# Mutations at the interface of a minibinder and a bacterial inorganic diphosphatase

The target is an inorganic diphosphatase from the Patescibacteria group, and the binder is a minibinder of 70 residues.

Target sequence: MKAIIEIPKGDNRRRHIKYDKSGFIDLGLIKDTIPVNDGIMPVHYGFIPETLNEKEGDEVDVLILSDRKLNVGQEIEINPIALIRREDEDDKIVATDETRQSIKKWDDIMESEKILIKNFFSHHHKFLAIEDSDNAREYVENSQTVF

Starting binder sequence: QPLDIKVSFDGRTYVVRNLEDWRRVFDEVRAQKPEILDAEINGERYVATSPSQMVHVLGLIRKLLEIAEQ

In silico complex, binder last:
């Protein structure tokens, strides 16, 4: 499945990609809302097109484990490996690209990387569960945009 | 500067001032399933013609409102 990058790993700004691909809207420093890791995004972060998280009212969010240098607005092919359930229902897909094929489940991720992801993405709301790749794929299938 | 947000579909215009207004508009869009959604955000116009584009524009509005209410 495909994802669009909004905030590359190592970046410190919130963005919203314009749907016509003409650019993005800068929403400010991540540090102003998430000071963890000095407001630096610890993984590639984006969304899965053609989806709706009904609670949040926008696309399903995805964390992408990749050794690639990725750009804002870049579309990439991903493989879901886990689903993070969050107490506010702002659930996140965890996925890999071709550079991280050995990671097939949450527990395959390096411990330091798991700790950083948890600290960053649970700053405001707790993780309730981390579910497997089958649940992650089913979650995306059940989140196809339907108005 | 205060946000000036208006959303129009099916011949109606909604002024969106806060997250409560946003949720009401979002629910109305889902209920009515309009073919075109027109949003004006601080004078800049966004025209969405598919469900995915509508979700994406409404998502921008929500993010802007969340920042303004912090």
């Amino acid at each position: 499945m495909k994802a669009i990058i909004e905030i590359p790993k190592g970046d410190n700004r919130r963005r919203h990609i314009k749907y016509d691909k003409s650019g993005f809207i800068d929403l400010g420093l991540i540090k102003d809302t998430i000071p963890v890791n000095d407001g630096i995004m610890p993984v590639h972060y984006g969304f899965i097109p053609e989806t709706l998280n009904e609670k949040e009212g926008d696309e399903v969010d995805v964390l992408i484990l990749s050794d690639r240098k990725l750009n804002v607005g870049q579309e990439i092919e991903i493989n879901p490996i886990a689903l993070i359930r969050r107490e506010d229902e702002d659930d996140k897909i965890v996925a890999t690209d071709e550079t991280r094929q050995s990671i097939k489940k949450w527990d395959d991720i390096m411990e330091s990387e798991k700790i950083l992801i948890k600290n960053f993405f649970s700053h405001h709301h707790k993780f309730l569960a981390i579910e497997d790749s089958d649940n992650a794929r089913e979650y995306v299938e059940n989140s196809q945009t339907v108005f | 500067q205060p946000l000036d947000i208006k959303v129009s579909f099916d011949g109606r215009t909604y002024v969106v001032r806060n997250l409560e207004d946003w949720r009401r508009v979002f629910d109305e869009v889902r209920a009515q399933k309009p073919e075109i959604l027109d949003a004006e955000i601080n004078g800049e116009r966004y025209v969405a013609t598919s469900p995915s584009q509508m979700v994406h524009v409404l998502g921008l509005i929500r993010k802007l409102l969340e920042i303004a209410e912090q």

The structures are computer models and the binding outcomes are computed from them; none of it has been measured.

## Around Phe147 of the target

The first round makes a single mutation, K33R. Regarding the target, the K33R variant is predicted to be as good a binder as the running best, which remains the starting design. Binder residue 33 sits in the loop after helix 1, where Lys33 lies against target Phe147. Arg33 keeps that contact and adds a side-chain hydrogen bond to the backbone of Phe147. Both side chains are long and positively charged, which may be why the exchange changes so little.

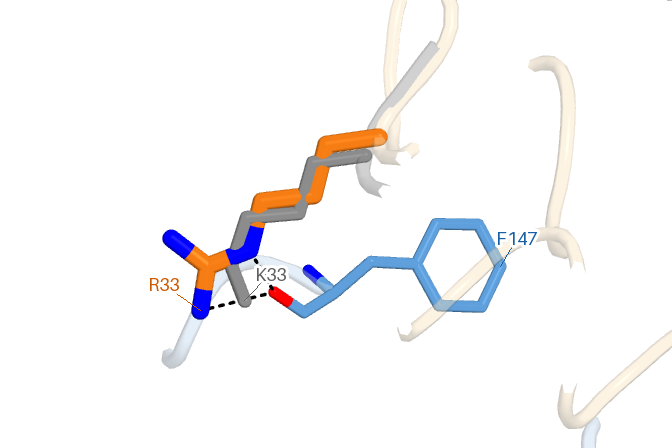
Close-up of K33R, with the old side chain in gray, the new one in orange and the target's Phe147 in blue. Here and below, any dashes link polar atoms that lie close in one sampled model; the discussion ignores those that don't recur across predictions.

The next round combines K33M, S52Y and M54L. Computed for the three together: weaker binding to the target, so the starting design stays in place. Met33 and Leu54 both still touch target Phe147, as Lys33 and Met54 did. On helix 2, Ser52 rests against target Glu50, whereas Tyr52 turns to target Tyr19 and Lys21. Binder His56 also loses its packing against target His16. The contacts do not show which mutation is responsible.

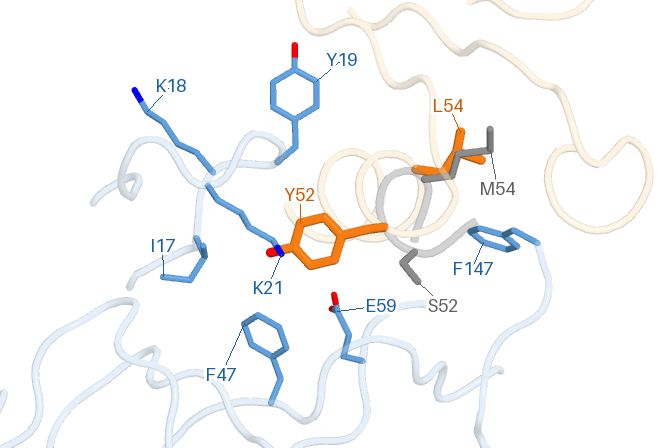
Close-up of S52Y and M54L, with target residues Ile17, Lys18, Tyr19, Lys21, Phe47, Glu59 and Phe147.

V29T, P51G and M54W come next. When they are introduced, the modelled complex with the target is weaker, and the starting design is kept. In the running best, Val29 on helix 1 and Pro51 and Met54 on helix 2 all lie against target Phe147. Thr29 has no lasting contact with the target, Gly51 only grazes Thr145 and Phe147, and Trp54 still covers Phe147. A likely reason is the loss of nonpolar surface beside Phe147, but the three mutations are not separated.

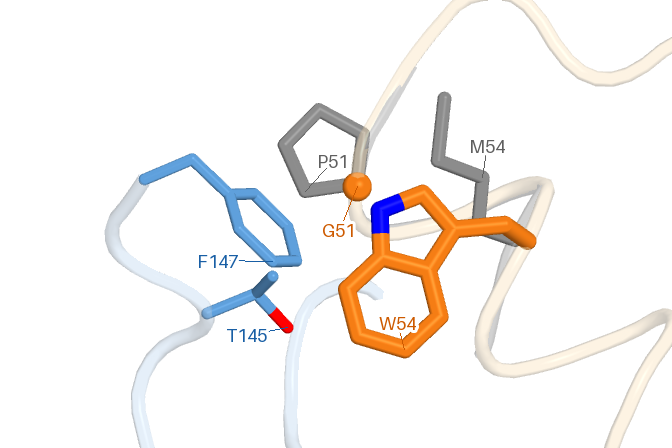
Close-up of P51G and M54W, with target residues Thr145 and Phe147.

## Along helix 2 and across to helix 1

R62E is tested alone. Regarding the target, the R62E variant is predicted to be a much worse binder than the running best, which does not change. Arg62, on helix 2, forms salt bridges with target Glu56 and Asp58, and its side chain also hydrogen-bonds to the backbone of Glu56. Glu62 places a negative charge near those same two acidic residues. Repulsion in place of attraction is the probable cause, and new contacts from binder Leu58 to Phe147 and Gln70 to Thr33 do not make up for it.

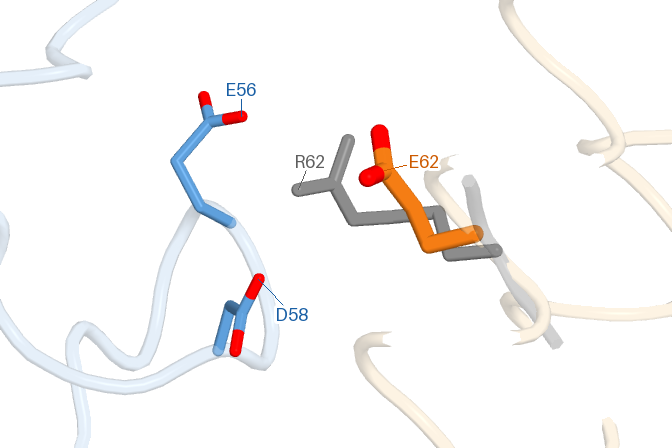
Close-up of R62E, with target residues Glu56 and Asp58.

R30M, L60I and I67V are made together. Computed for this set: much weaker binding to the target, and the starting design carries on. On helix 1, Arg30 pairs with target Glu54 and lies against Phe147; Met30 keeps only the Phe147 contact. On helix 2, Ile60 touches target His16 and Ile25 just as Leu60 did, while Val67 has only slight contact with Arg14 and Leu27, where Ile67 packed against Leu27. Binder His56 also loses its hydrogen bonds to His16. Losing the positive charge opposite Glu54 may contribute, though the set cannot be divided.

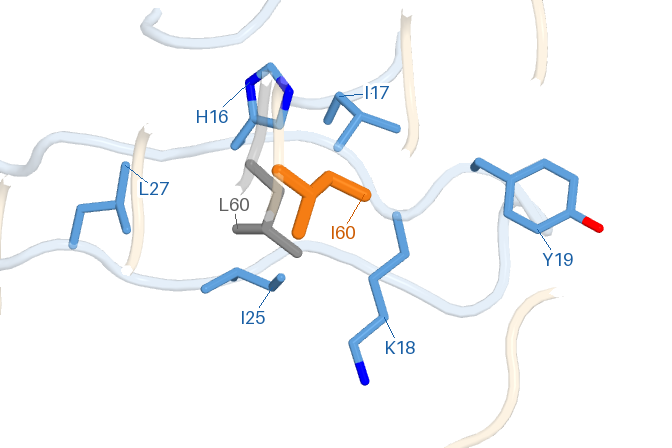
Close-up of L60I, with target residues His16, Ile17, Lys18, Tyr19, Ile25 and Leu27.

W22S, H56T and V57I follow. When they are introduced, the modelled complex with the target is much weaker, so the running best is still the starting design. Trp22 on helix 1 covers target Gly57, and Ser22 has no steady contact. On helix 2, His56 reaches target His16, Ile17, Tyr19, Phe47 and Glu59; Thr56 keeps only Ile17, Tyr19 and a hydrogen bond to Glu59. Ile57 stays on Tyr19, as Val57 did. Binder Lys63 also loses its contacts with Glu6, His16 and Leu27. Threonine is probably too small to replace histidine here, but the other mutations may share the blame.

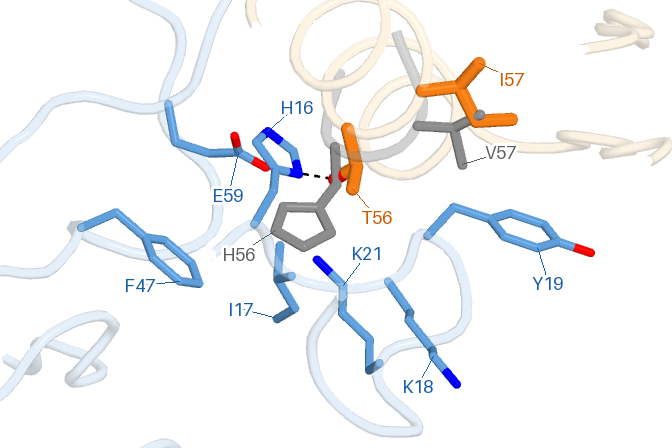
Close-up of H56T and V57I, with target residues His16, Ile17, Lys18, Tyr19, Lys21, Phe47 and Glu59.

## Helix 1 and the start of helix 2

This round brings in V29A, R30Y and S52N. Regarding the target, the combined variant is predicted to be a worse binder than the running best, and it is not carried forward. Ala29 still touches target Phe147. Arg30's salt bridge with target Glu54 gives way to a hydrogen bond from Tyr30, which also lies against Leu52, Glu54, Val146 and Phe147. Asn52 stays near Glu50 and adds a hydrogen bond to Thr145. Since several contacts are gained, the list alone does not account for the result; the lost charge pairing at residue 30 is one possible reason.

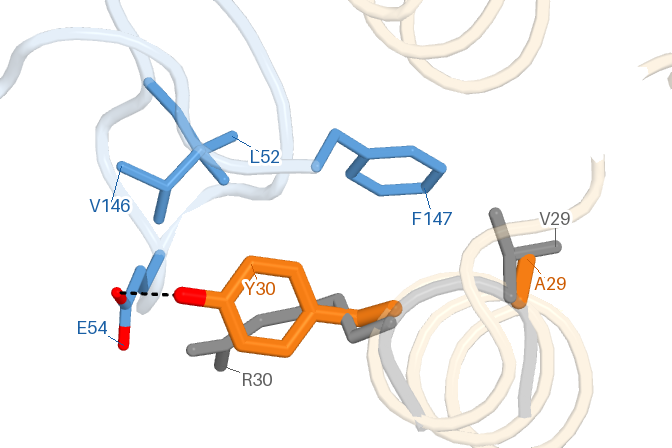
Close-up of R30Y and V29A, with target residues Leu52, Glu54, Val146 and Phe147.

W22R is tried by itself. Computed for W22R: tighter binding to the target, and this variant becomes the running best. Trp22, on helix 1, only packs against target Gly57. Arg22 keeps that packing and adds side-chain hydrogen bonds to the backbone of Glu56 and Gly57. Binder Arg62 gives up its own hydrogen bond to the Glu56 backbone but keeps its salt bridges. The likely gain is a polar, positively charged side chain that can bond with this acidic loop, which tryptophan's mostly nonpolar surface does less well.

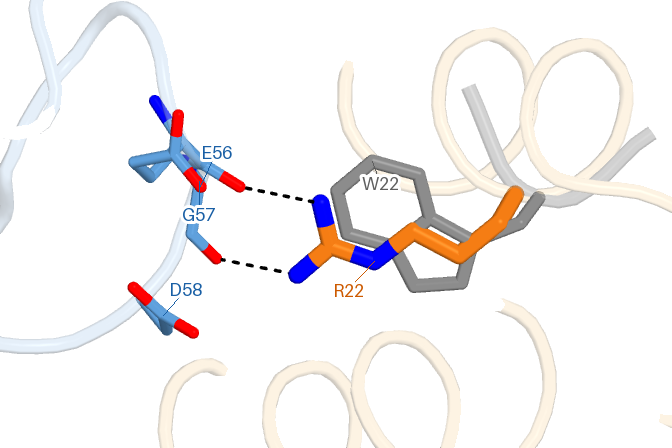
Close-up of W22R, with target residues Glu56, Gly57 and Asp58.

Y46F, S52F and Q53E are added to that design. When they are introduced, the modelled complex with the target is tighter, and all three are carried forward with Arg22. Phe46, on strand 4, touches target Ile25 as Tyr46 did, and Glu53, on helix 2, stays against Tyr19 as Gln53 did. Ser52 touches only Glu50, whereas Phe52 also reaches Tyr19 and Thr145. Binder Glu44 regains a salt bridge with Lys18. The larger aromatic surface at residue 52 may help, but no variant isolates it.

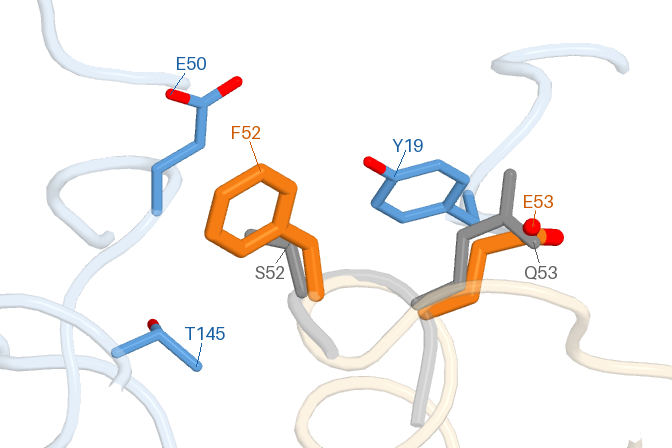
Close-up of S52F and Q53E, with target residues Tyr19, Glu50 and Thr145.

## Charged positions and Gly59

R62K returns to the helix 2 residue facing the acidic loop. Regarding the target, the R62K variant is predicted to be as good a binder as the running best, which is unchanged. Lys62 keeps both of Arg62's salt bridges, with target Glu56 and Asp58, and also packs against Asp58. Nearby, binder Lys63 gains a hydrogen bond to the backbone of Arg15. The shared positive charge probably explains why either residue serves.

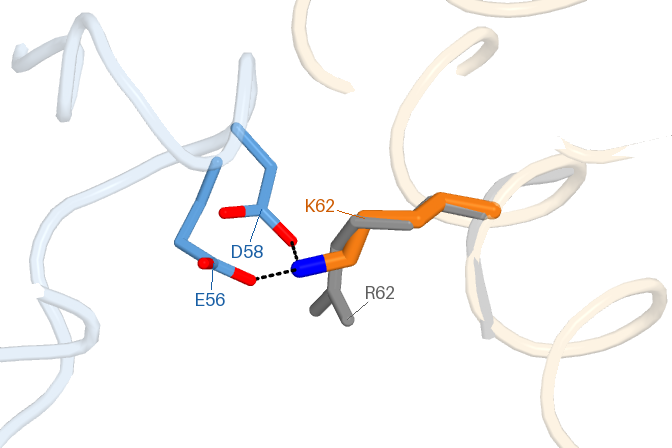
Close-up of R62K, with target residues Glu56 and Asp58.

G59Y changes a small residue on helix 2. Computed for G59Y: much weaker binding to the target, and the running best keeps its glycine. Gly59 has only slight contact with target His16 and Asp58. The model gives no trustworthy position for Tyr59, so its contacts cannot be compared. The far larger side chain may simply not fit where the helix runs close to the target.

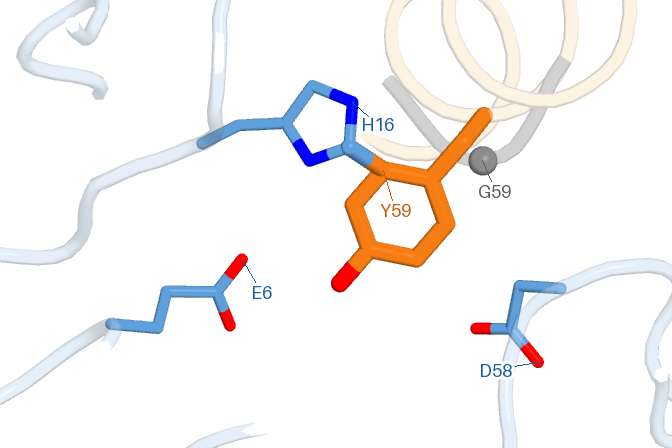
Close-up of G59Y, with target residues Glu6, His16 and Asp58.

E20K reverses a charge on helix 1. When it is introduced, the modelled complex with the target is no different, and the running best stands. Neither Glu20 nor Lys20 has a steady contact with the target. That distance is the likely reason why even a reversed charge has so little effect.

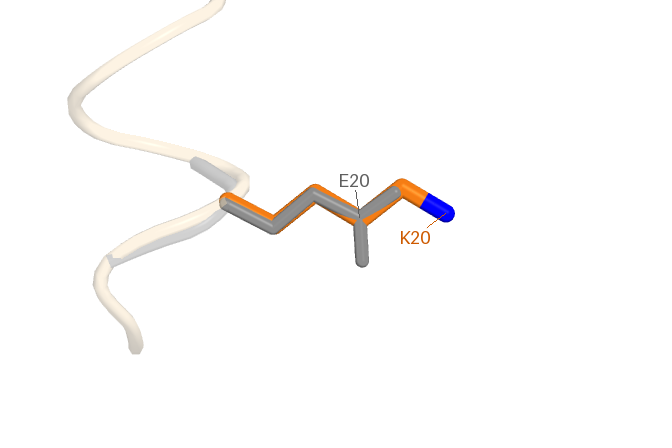
Close-up of E20K, with no target residue close enough to be drawn.

N18T, R30K and E66K are combined. Regarding the target, this variant is predicted to be as good a binder as the running best, which is retained. Residue 18, in the loop before helix 1, has no steady contact either way. Lys30 keeps the salt bridge with target Glu54 and the packing on Phe147, but loses Arg30's hydrogen bond to the Val146 backbone. On helix 2, Glu66 sits near target Glu56, a like charge, and Lys66 instead sits near Arg86, again a like charge. Keeping the positive charge at residue 30 may be enough to preserve binding there.

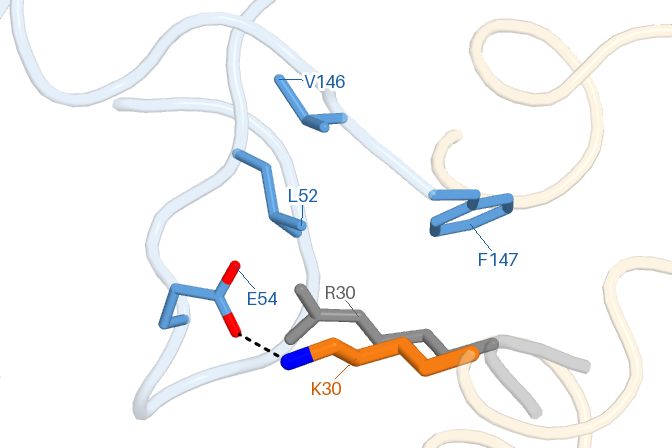
Close-up of R30K, with target residues Leu52, Glu54, Val146 and Phe147.

## Nonpolar positions on helix 2, and Arg30 again

I67A shortens a side chain near the end of helix 2. Computed for I67A: weaker binding to the target, so Ile67 stays. Ile67 packs against target Leu27, while Ala67 only brushes Arg14 and Leu27. Binder Phe52 also shifts from Tyr19 and Thr145 toward Thr51 and Val146, and Met54 leaves Phe147. The smaller side chain probably covers Leu27 too poorly.

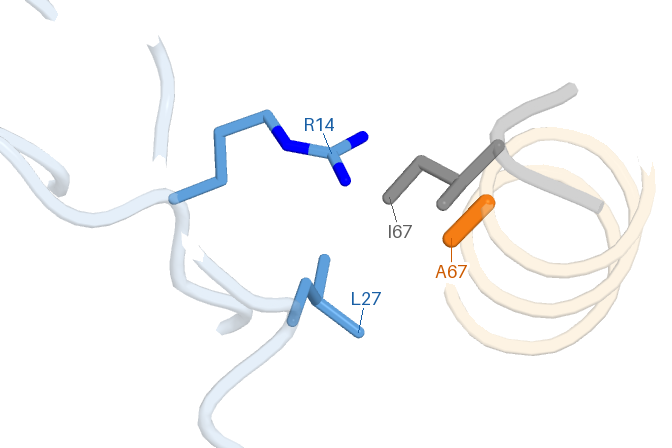
Close-up of I67A, with target residues Arg14 and Leu27.

V55R changes a central residue of helix 2. When it is introduced, the modelled complex with the target is much weaker, and the running best keeps its valine. Val55 touches target Leu52, Asp58, Glu59 and Phe147. Arg55 keeps Leu52 and Phe147 and gains a hydrogen bond to the Thr51 backbone, but leaves Asp58 and Glu59. Binder Arg22 also loses its contacts with Gly57, and Lys33 its packing on Phe147. A long, charged side chain probably suits this compact position badly, even with acidic residues close by.

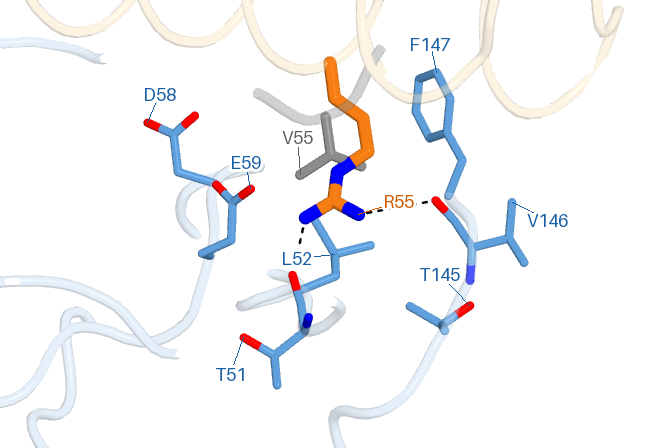
Close-up of V55R, with target residues Thr51, Leu52, Asp58, Glu59, Thr145, Val146 and Phe147.

N18T, R30K and R62K are made together. Regarding the target, the combined variant is predicted to be as good a binder as the running best, which is kept. Residue 18 again has no steady contact. Lys30 holds its salt bridge with target Glu54, without the bond to the Val146 backbone, and Lys62 holds its salt bridges with Glu56 and Asp58. Some neighbors shift: binder Glu44 loses Lys18, and Phe52 trades Tyr19 for Thr51 and Val146. Conserved charge at residues 30 and 62 plausibly explains the even result.

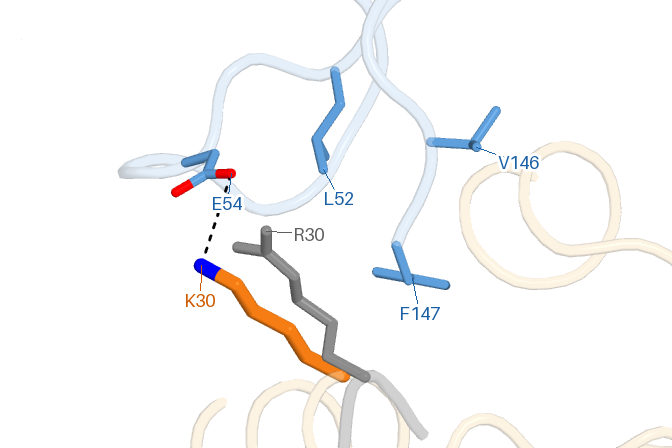
Close-up of R30K, with target residues Leu52, Glu54, Val146 and Phe147.

## Where the two helices meet the acidic loop

F26I, V55I and L64Q are introduced as a set. Computed for the set: much weaker binding to the target, and none is carried forward. Phe26 on helix 1 packs against target Leu52 and Gly57; on helix 2, Val55 touches Leu52, Asp58, Glu59 and Phe147, and Leu64 covers Leu27. The model places none of the new side chains reliably, so there are no new contacts to weigh. Putting polar glutamine against Leu27 is one plausible cost among the three.

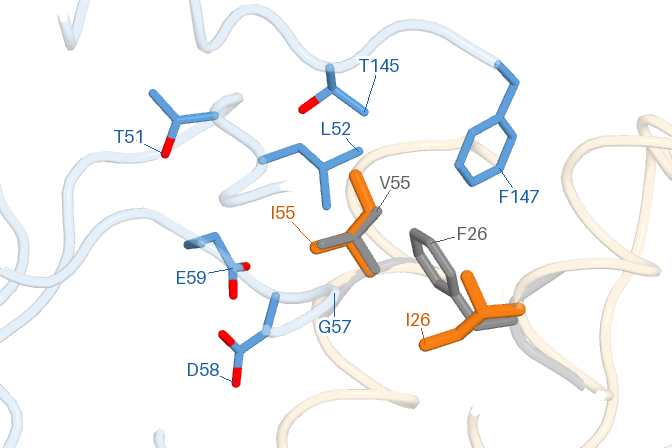
Close-up of V55I and F26I, laid onto the earlier design's pose, with target residues Thr51, Leu52, Gly57, Asp58, Glu59, Thr145 and Phe147.

R23E, V55I and G59P come together. When they are introduced, the modelled complex with the target is much weaker, and the running best is unchanged. Arg23, on helix 1, has side-chain hydrogen bonds to the backbone of target Glu54 and Lys55; Val55 and Gly59 have the contacts already described. Again the new residues have no dependable placement. Proline commonly disturbs a helix, which may matter at residue 59, but the effects cannot be separated.

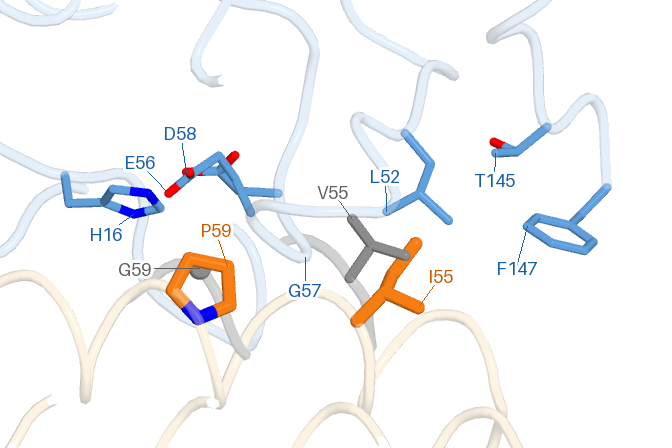
Close-up of V55I and G59P, with target residues His16, Leu52, Glu56, Gly57, Asp58, Thr145 and Phe147.

R22W restores the original tryptophan on helix 1, now alongside Phe46, Phe52 and Glu53. Regarding the target, the R22W variant is predicted to be a worse binder than the running best, so Arg22 stays. Trp22 still packs against target Gly57 but lacks Arg22's hydrogen bonds to the backbone of Glu56 and Gly57. Binder Arg23 also loses its bond to the Glu54 backbone. The missing polar contacts are the likeliest reason.

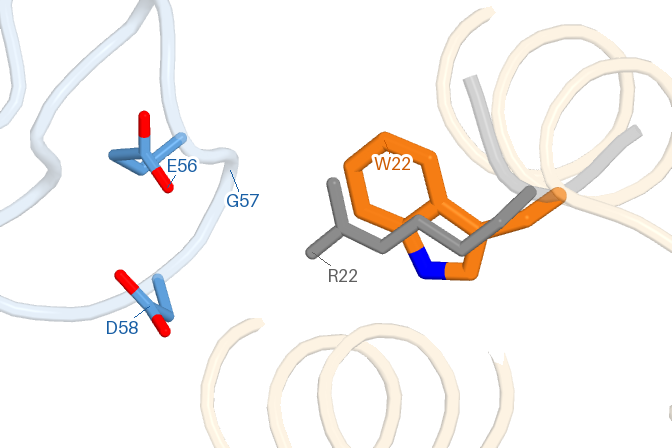
Close-up of R22W, with target residues Glu56, Gly57 and Asp58.

The overall best is therefore the starting design with W22R, Y46F, S52F and Q53E, predicted to bind far better than the start.

Final binder sequence: QPLDIKVSFDGRTYVVRNLEDRRRVFDEVRAQKPEILDAEINGERFVATSPFEMVHVLGLIRKLLEIAEQ

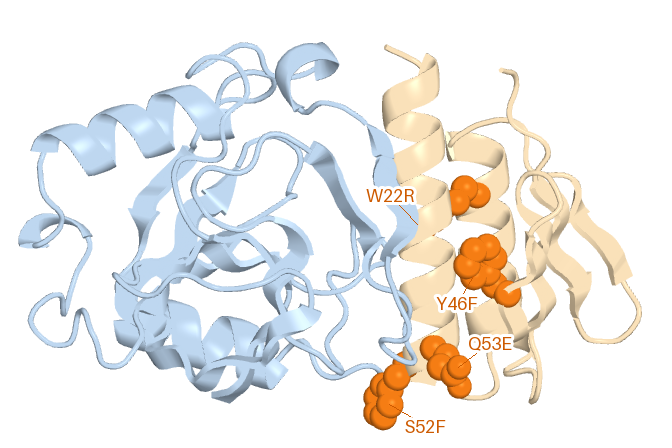
The whole final complex, with the target in pale blue, the binder in pale orange and the side chains that differ from the start as orange spheres.

## What this target wants from a binder

The predictions favor positive charge facing the target's acidic loop. At residue 62, arginine and lysine serve equally, while glutamate is strongly disfavored. Residue 22 favors arginine over tryptophan, in both contexts tested. Residue 30 accepts lysine in two combinations; methionine and tyrosine appear only in weaker ones, so a need for charge there is likely but not isolated.

Helix 2 needs side chains of the right size. Valine at residue 55 is clearly preferred to arginine, and isoleucine there appears only in much weaker combinations. Residue 67 favors isoleucine over alanine, to cover Leu27. Glycine at residue 59 should be left alone, since tyrosine is strongly disfavored. His56 makes many contacts and is best kept, though its replacement was tested only in company.

Phe147 calls for nonpolar cover from residues 29, 51 and 54, a lesson drawn from combined mutations only. Residue 33, beside it, takes lysine or arginine. Phenylalanine at residue 52 belongs to a favorable set, but its own share is unknown, and tyrosine there came in a weaker one. Residue 20, away from the target, offers little to gain or lose.